The target is an ACB (acyl-CoA-binding) domain-containing protein from a viral metagenome, and the sequence here may cover just one domain of it. Its site spans several helices and a loop, mixing leucines and tyrosines with charged residues.

Target sequence: MELNLEQQFQDYVALIKTKDPLPSDSDLLILYGLYKQSTQGDCNTPQPWSIQLAARARWDAWYKNYGMDRNVAMEKYIEKVNELMDEQNGGQ

Starting design, a 64-residue minibinder with two helices: MSKEEIFEKYRKRAQKIVKRVLARARRESSSGNSSSAIIKAIIYLSIYLDMMAQELQRELKKLQ

Predicted structure:
Amino acid sequence: MELNLEQQFQDYVALIKTKDPLPSDSDLLILYGLYKQSTQGDCNTPQPWSIQLAARARWDAWYKNYGMDRNVAMEKYIEKVNELMDEQNGGQ
Amino acid sequence: MSKEEIFEKYRKRAQKIVKRVLARARRESSSGNSSSAIIKAIIYLSIYLDMMAQELQRELKKLQ
Repeated sequence: MELNLEQQFQDYVALIKTKDPLPSDSDLLILYGLYKQSTQGDCNTPQPWSIQLAARARWDAWYKNYGMDRNVAMEKYIEKVNELMDEQNGGQ
Repeated sequence: MSKEEIFEKYRKRAQKIVKRVLARARRESSSGNSSSAIIKAIIYLSIYLDMMAQELQRELKKLQ
């Protein structure tokens, strides 16, 4: 049933923490943006100044998914984690 | 799970991620660009730990 989506999302939040090697910088930001959209909805804070490197990167990642339905964001987060965990097994 | 157990779980997770990110930064520094590696590590940790702080807050709320 659809009540399982939130639980599946939380299971995948736990799962990605086992990934070795760590996600790349760009993949971490993708996960961050989808996590924020899933848990808090649309970005509702002012954009930080570009000189605030970490805060700006987090904000931009969150804002990228503006307007995305929370359930869609959860599904995309799960898909991204599956993609990353498959890379762990496949290597390059 | 008690409040104290939740804090300990996230403390251990935070300690582990800090160690892993620093180990990655050391490998990048031995490739000859140590300043860049440290700055990248700080930014990475900021992003990762922000998510973990929100996860912690969610778990604490579930106790209520």

All structures and binding effects described here are computed, and none has been measured.

## Candidate 1

How would you describe the predicted impact of I17Q/Q54D/L56M on binding?

Result: Negative, most likely. Binder position 17 trades packing against target L22 for a hydrogen bond to the backbone of target K17. The shorter D54 keeps target Y35 and Q40 but loses K36, while position 56 stays off the interface. Lost packing may outweigh the new bond. The starting sequence remains the working design.

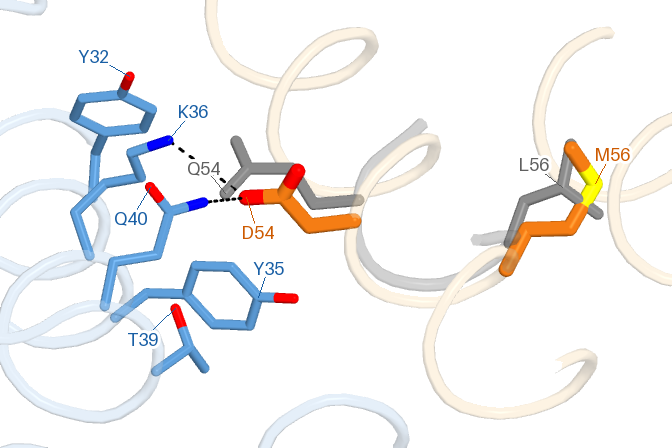
Q54D and L56M, with old side chains in gray, new ones in orange, and target residues including Y35, K36 and Q40 in blue. In every panel, a dashed line is a polar contact in that particular model; the text follows the consensus of the predictions, so the two can differ.

## Candidate 2

Is Y44L/I47F/E55Y harmful or helpful to the modelled complex?

Result: Very harmful. In the working design, these helix 2 residues span the site: Y44 hydrogen-bonds to the backbone of target P23, I47 sits among target L28, L29, Y32 and R58, and E55 forms a salt bridge with target K17. The variant cannot be placed reliably, so its contacts are unknown.

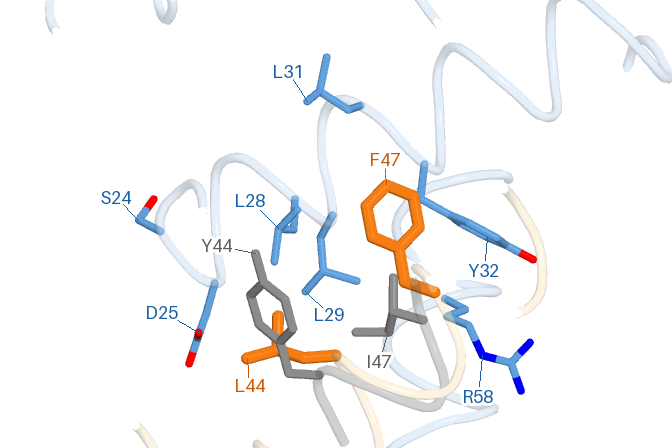
I47F and Y44L with target D25, L28, L29, Y32 and R58.

## Candidate 3

What is the net effect on binding when the working design takes on R13F/I47L/D50L?

Result: A large predicted loss. F13 gains packing against target K17, and L47 keeps the neighbours isoleucine has. L50, however, cannot make aspartate's hydrogen bond to target Y32, and binder E55 loses its salt bridge. These polar losses may explain the decline.

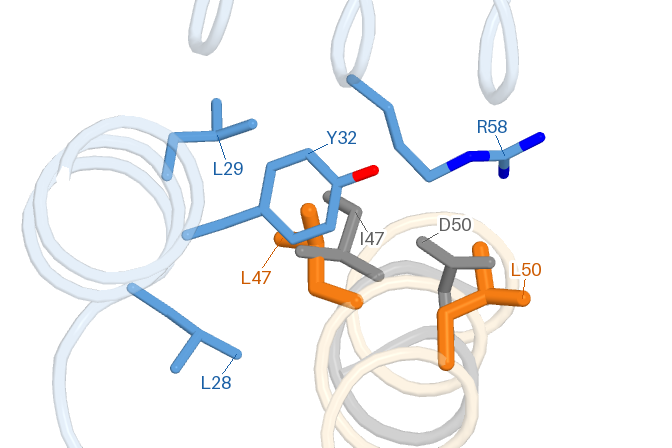
I47L and D50L with target L28, L29, Y32 and R58.

## Candidate 4

Could you tell me whether R20N/I43M/E55K makes this a weaker binder?

Result: Yes, a much weaker one is predicted. The mutations remove the binder's salt-bridge partners for target D20 and K17 and replace the isoleucine against target L53 and A54. No trustworthy arrangement emerges, though poorer charge matching is a plausible cause.

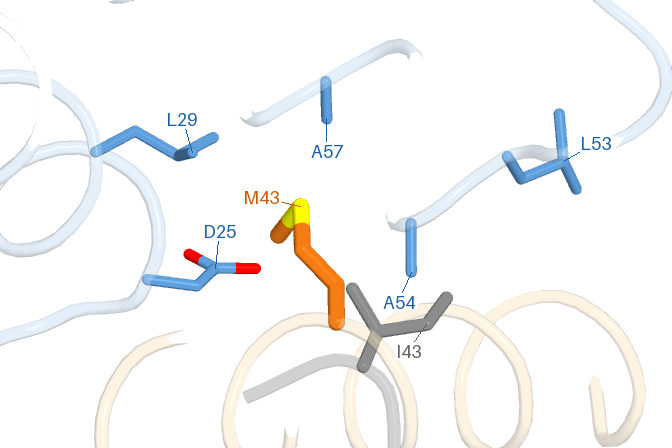
I43M with target L29, L53, A54 and A57.

## Candidate 5

Does I47Y/D50Q/E55F strengthen binding to the target?

Result: No, computed binding gets far weaker. Helix 2 gives up the acids that engage target Y32 and K17, and tyrosine may be too bulky beside target L28 and L29. This is inferred from the old contacts, since the variant's placement is uncertain.

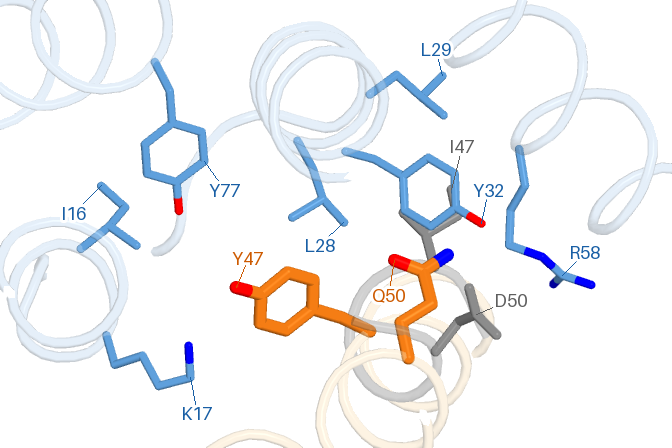
I47Y and D50Q laid onto the working design's pose, with target L28, L29, Y32 and R58.

## Candidate 6

How would you describe the expected impact of I17T/Y44T/Y48N on binding?

Result: Strongly negative. T17 loses target L22, N48 only grazes target L28, and T44 keeps just L28 of the tyrosine's four target partners. The salt bridges from binder R20 and R24 to target D20 and D25 also vanish. These smaller, polar side chains seem unable to hold the target's loop region.

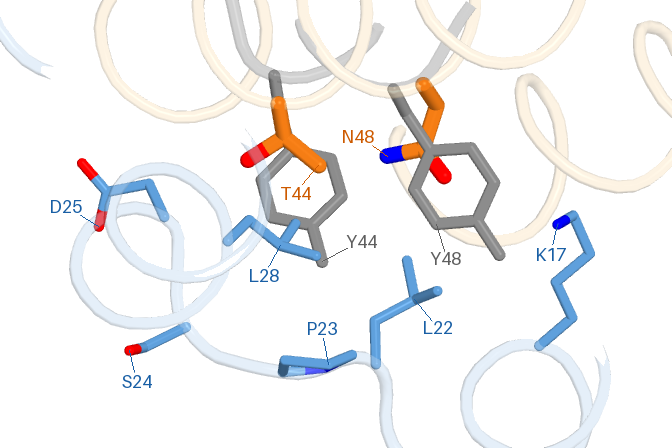
Y44T and Y48N with target L22, P23, D25 and L28.

## Candidate 7

Is K40P/I43M harmful or helpful to the complex?

Result: Harmful, by prediction. M43 still rests against target L53 and A54, and P40 loses only a faint contact with target D25, so the contacts explain little. Proline lacks a backbone amide hydrogen and may unsettle helix 2.

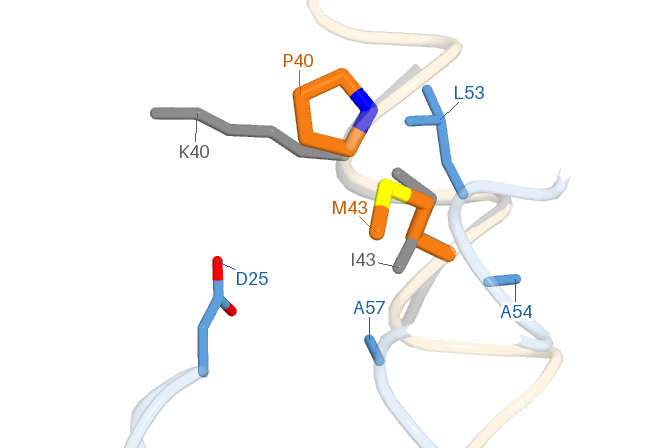
I43M and K40P with target D25, L53, A54 and A57.

## Candidate 8

What is the net effect of Y44W/I47V/Y48L on binding?

Result: A net loss in the model. W44 preserves the hydrogen bond to target P23 but leaves target L22, which L48 picks up. V47 no longer reaches target L29. Binder R20 and R24 again lose their salt bridges, which may cost more than the new contacts return.

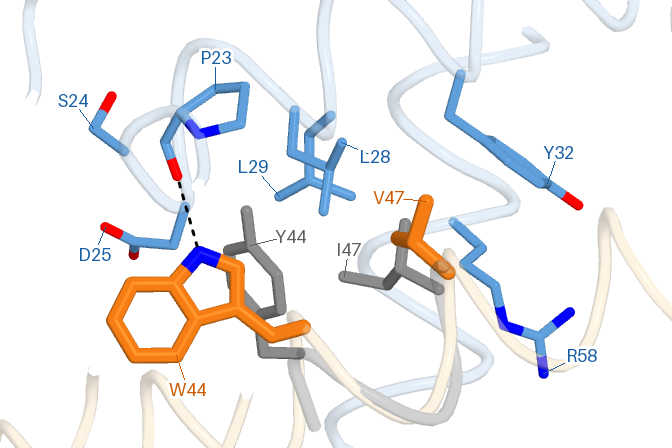
Y44W and I47V with target P23, D25, L28, L29 and Y32.

## Candidate 9

Might N33S/S46D/Q54N make this a weaker binder?

Result: Yes, far weaker, as computed. Position 33, in the binder's loop, has no lasting contact either way. D46 turns a hydrogen bond with target R58 into a salt bridge, but N54 loses the hydrogen bonds to target K36 and Q40. As in candidate 1, glutamine's reach may matter.

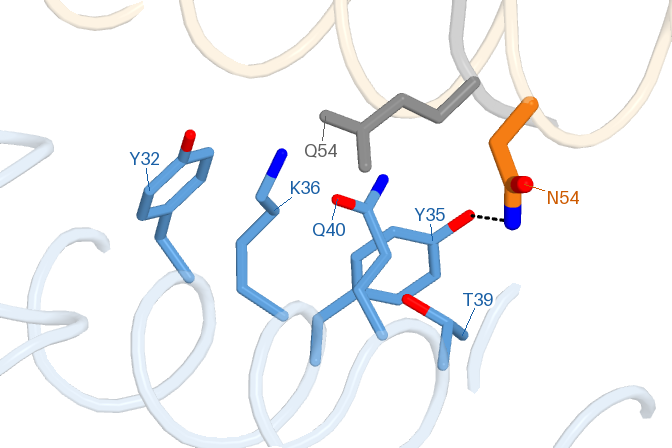
Q54N with target Y35, K36, T39 and Q40.

## Candidate 10

Does R24E/E55K/R58I strengthen binding?

Result: No, predicted binding falls sharply. E24 cannot keep the salt bridge with target D25 and lies against target L22 instead. K55 puts a positive charge beside target K17, and I58 loses contact with target Q10. The two charge reversals are the likeliest cause, though neither is tested alone.

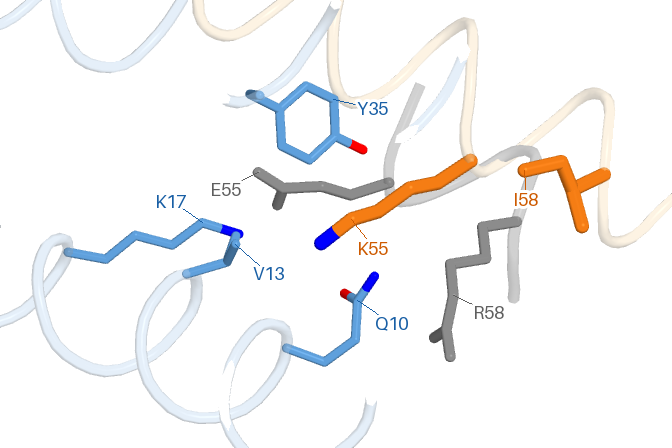
E55K and R58I with target Q10, V13, K17 and Y35.

## Candidate 11

How would you describe the modelled impact of S46D/Q54P/R58K?

Result: Very negative. The original residues touch target R58, Y35, K36, Q40 and Q10, while the variant has no dependable bound structure. Proline cannot supply the side-chain hydrogen bonds of binder Q54 and may also distort helix 2.

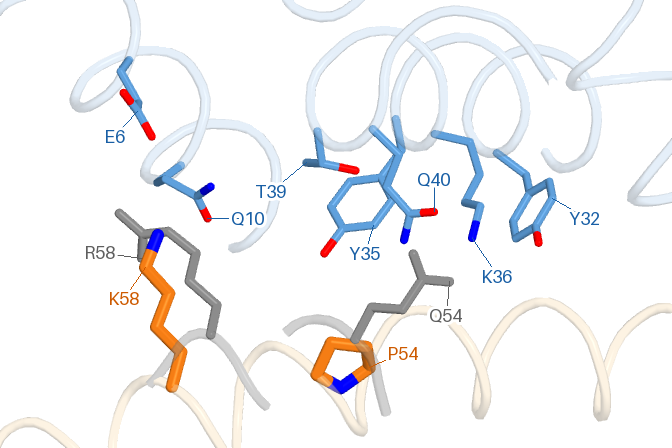
Q54P and R58K with target Q10, Y35, K36 and Q40.

## Candidate 12

Is I17Q/I39K/I47A harmful or helpful to the predicted complex?

Result: Helpful. Q17 only brushes target L22, K39 gains packing against target L53, and A47 keeps target Y32 and R58 while releasing L28 and L29. Elsewhere, binder I43 shifts from target L53 to L29, and binder D50 gains a salt bridge with target K36. Alanine may let helix 2 settle differently, although no mutation is isolated. All three enter the working design.

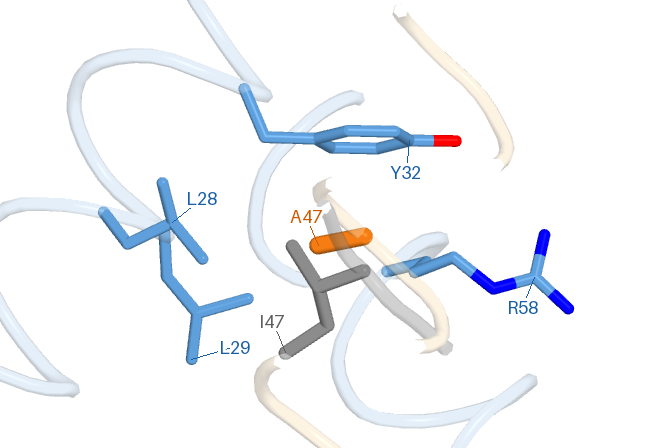
I47A with target L28, L29, Y32 and R58.

## Candidate 13

What is the net effect on binding of adding Y48M/M52L?

Result: A predicted net gain. Binder Y48, by now against target K17, becomes a methionine that skims target L28, and L52 takes over the packing against K17. Binder R20 adds a hydrogen bond to that lysine's backbone, and binder V21 meets target L22. Leucine may suit the hydrocarbon stem of the lysine. Both mutations are carried forward.

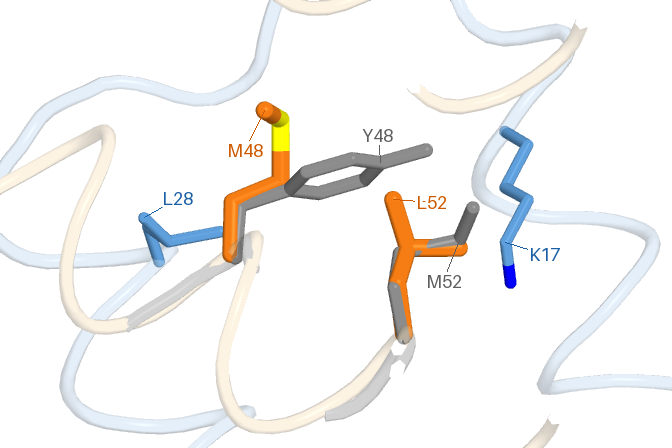
Y48M and M52L with target K17 and L28.

## Candidate 14

Could you tell me whether V18T/L22M/S36I weakens the binder?

Result: Not weaker, just about equivalent in the prediction. None of these binder positions holds a lasting target contact before or after, which fits the outcome, although binder K39 regains target L53. The mutations are not kept.

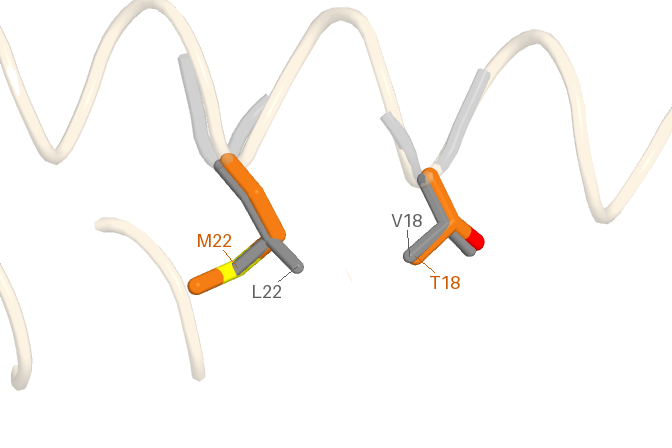
V18T and L22M on the binder, with no target residue near enough to draw.

## Candidate 15

Does A47I/L52M strengthen binding to the target?

Result: No, modelled binding gets much weaker. Both mutations restore starting residues. I47 regains target L28 and L29, and M52 still touches target K17, but binder D50 loses its salt bridge with target K36 and binder Y44 its packing against target P23. That bridge comes and goes with A47 in these comparisons, suggesting that extra bulk here disturbs contacts elsewhere. The working design keeps A47 and L52.

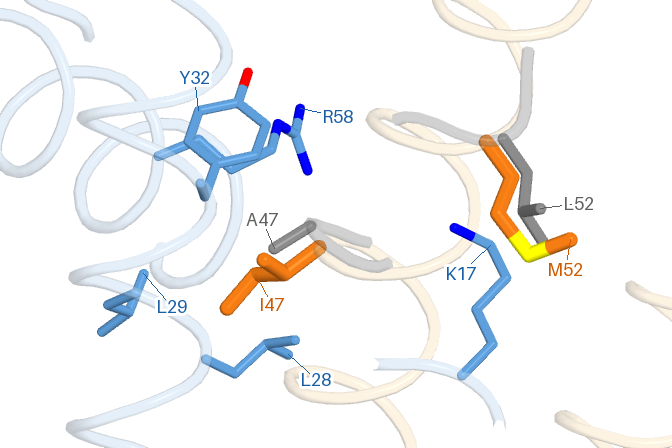
A47I and L52M with target K17, L28, L29, Y32 and R58.

## Candidate 16

How would you describe the predicted impact of K12L/R13L/R58F?

Result: Positive, most likely. Position 12 stays off the target, position 13 still only grazes target K17, and F58 touches target Q10 less than arginine does. The contacts do not explain the gain. Shedding three positive charges might ease repulsion within the lysine- and arginine-rich binder. All three mutations join the working design.

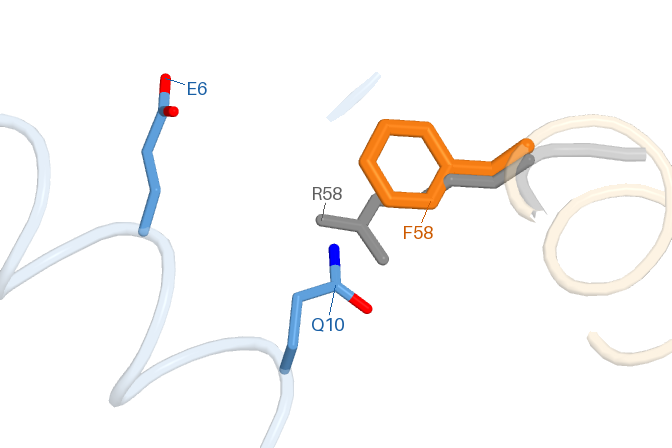
Binder R58F with target E6 and Q10.

## Candidate 17

Is D50K/M51W/Q54M harmful or helpful to the complex?

Result: Very harmful, as computed. The mutations remove the groups that hydrogen-bond to target Y32 and Q40, and put a bulky ring where methionine fits against target Y32 and Y35. Any of these could matter, but the variant's position is too uncertain to tell. It is set aside.

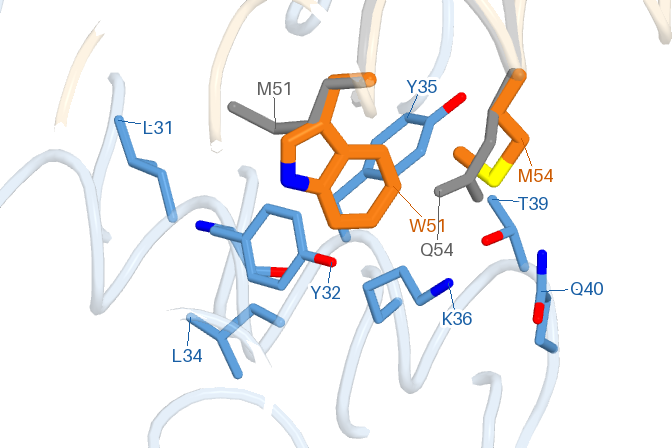
M51W and Q54M laid onto the working design's pose, with target Y32, Y35, K36 and Q40.

## What does this target want from a binder?

The best design is candidate 16, which carries K12L/R13L/I17Q/I39K/I47A/Y48M/M52L/R58F. It is predicted to bind far better than the start, with a confidently modelled interface.

Final sequence: MSKEEIFEKYRLLAQKQVKRVLARARRESSSGNSSSAIKKAIIYLSAMLDMLAQELQFELKKLQ

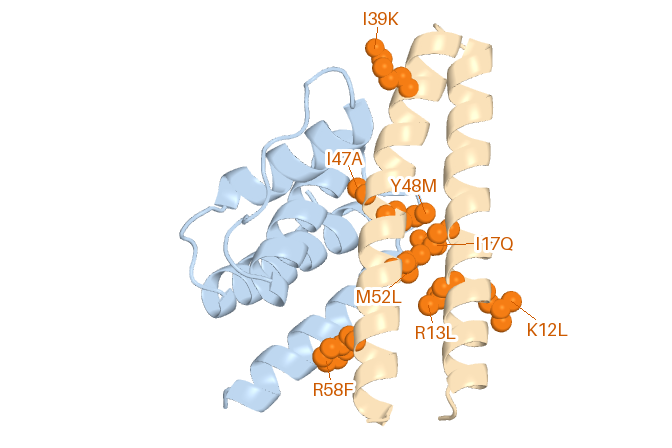
The whole final complex, with the target pale blue, the binder pale orange, and side chains that differ from the start as orange spheres.

Because mutations always come in groups, the preferences at single positions are inferences. The predictions favor a hydrophobic strip along binder helix 2: I43 against target L53 and A54, Y44 across target L22, P23, D25 and L28, M51 against target Y32 and Y35, and L52 against target K17. At position 47, facing target Y32 and R58, they favor a small alanine, even though isoleucine touches more of the target.

Around that strip, they favor matched charges and hydrogen bonds. Arginines at binder positions 20 and 24 pair with target D20 and D25, and glutamate at 55 pairs with target K17. Binder S46, D50 and Q54 hydrogen-bond to target R58, Y32 and Q40, respectively.

The predictions disfavor candidates that reverse those charges, replace binder Y44 or D50, shorten Q54, put a large side chain at 47, or introduce proline into helix 2.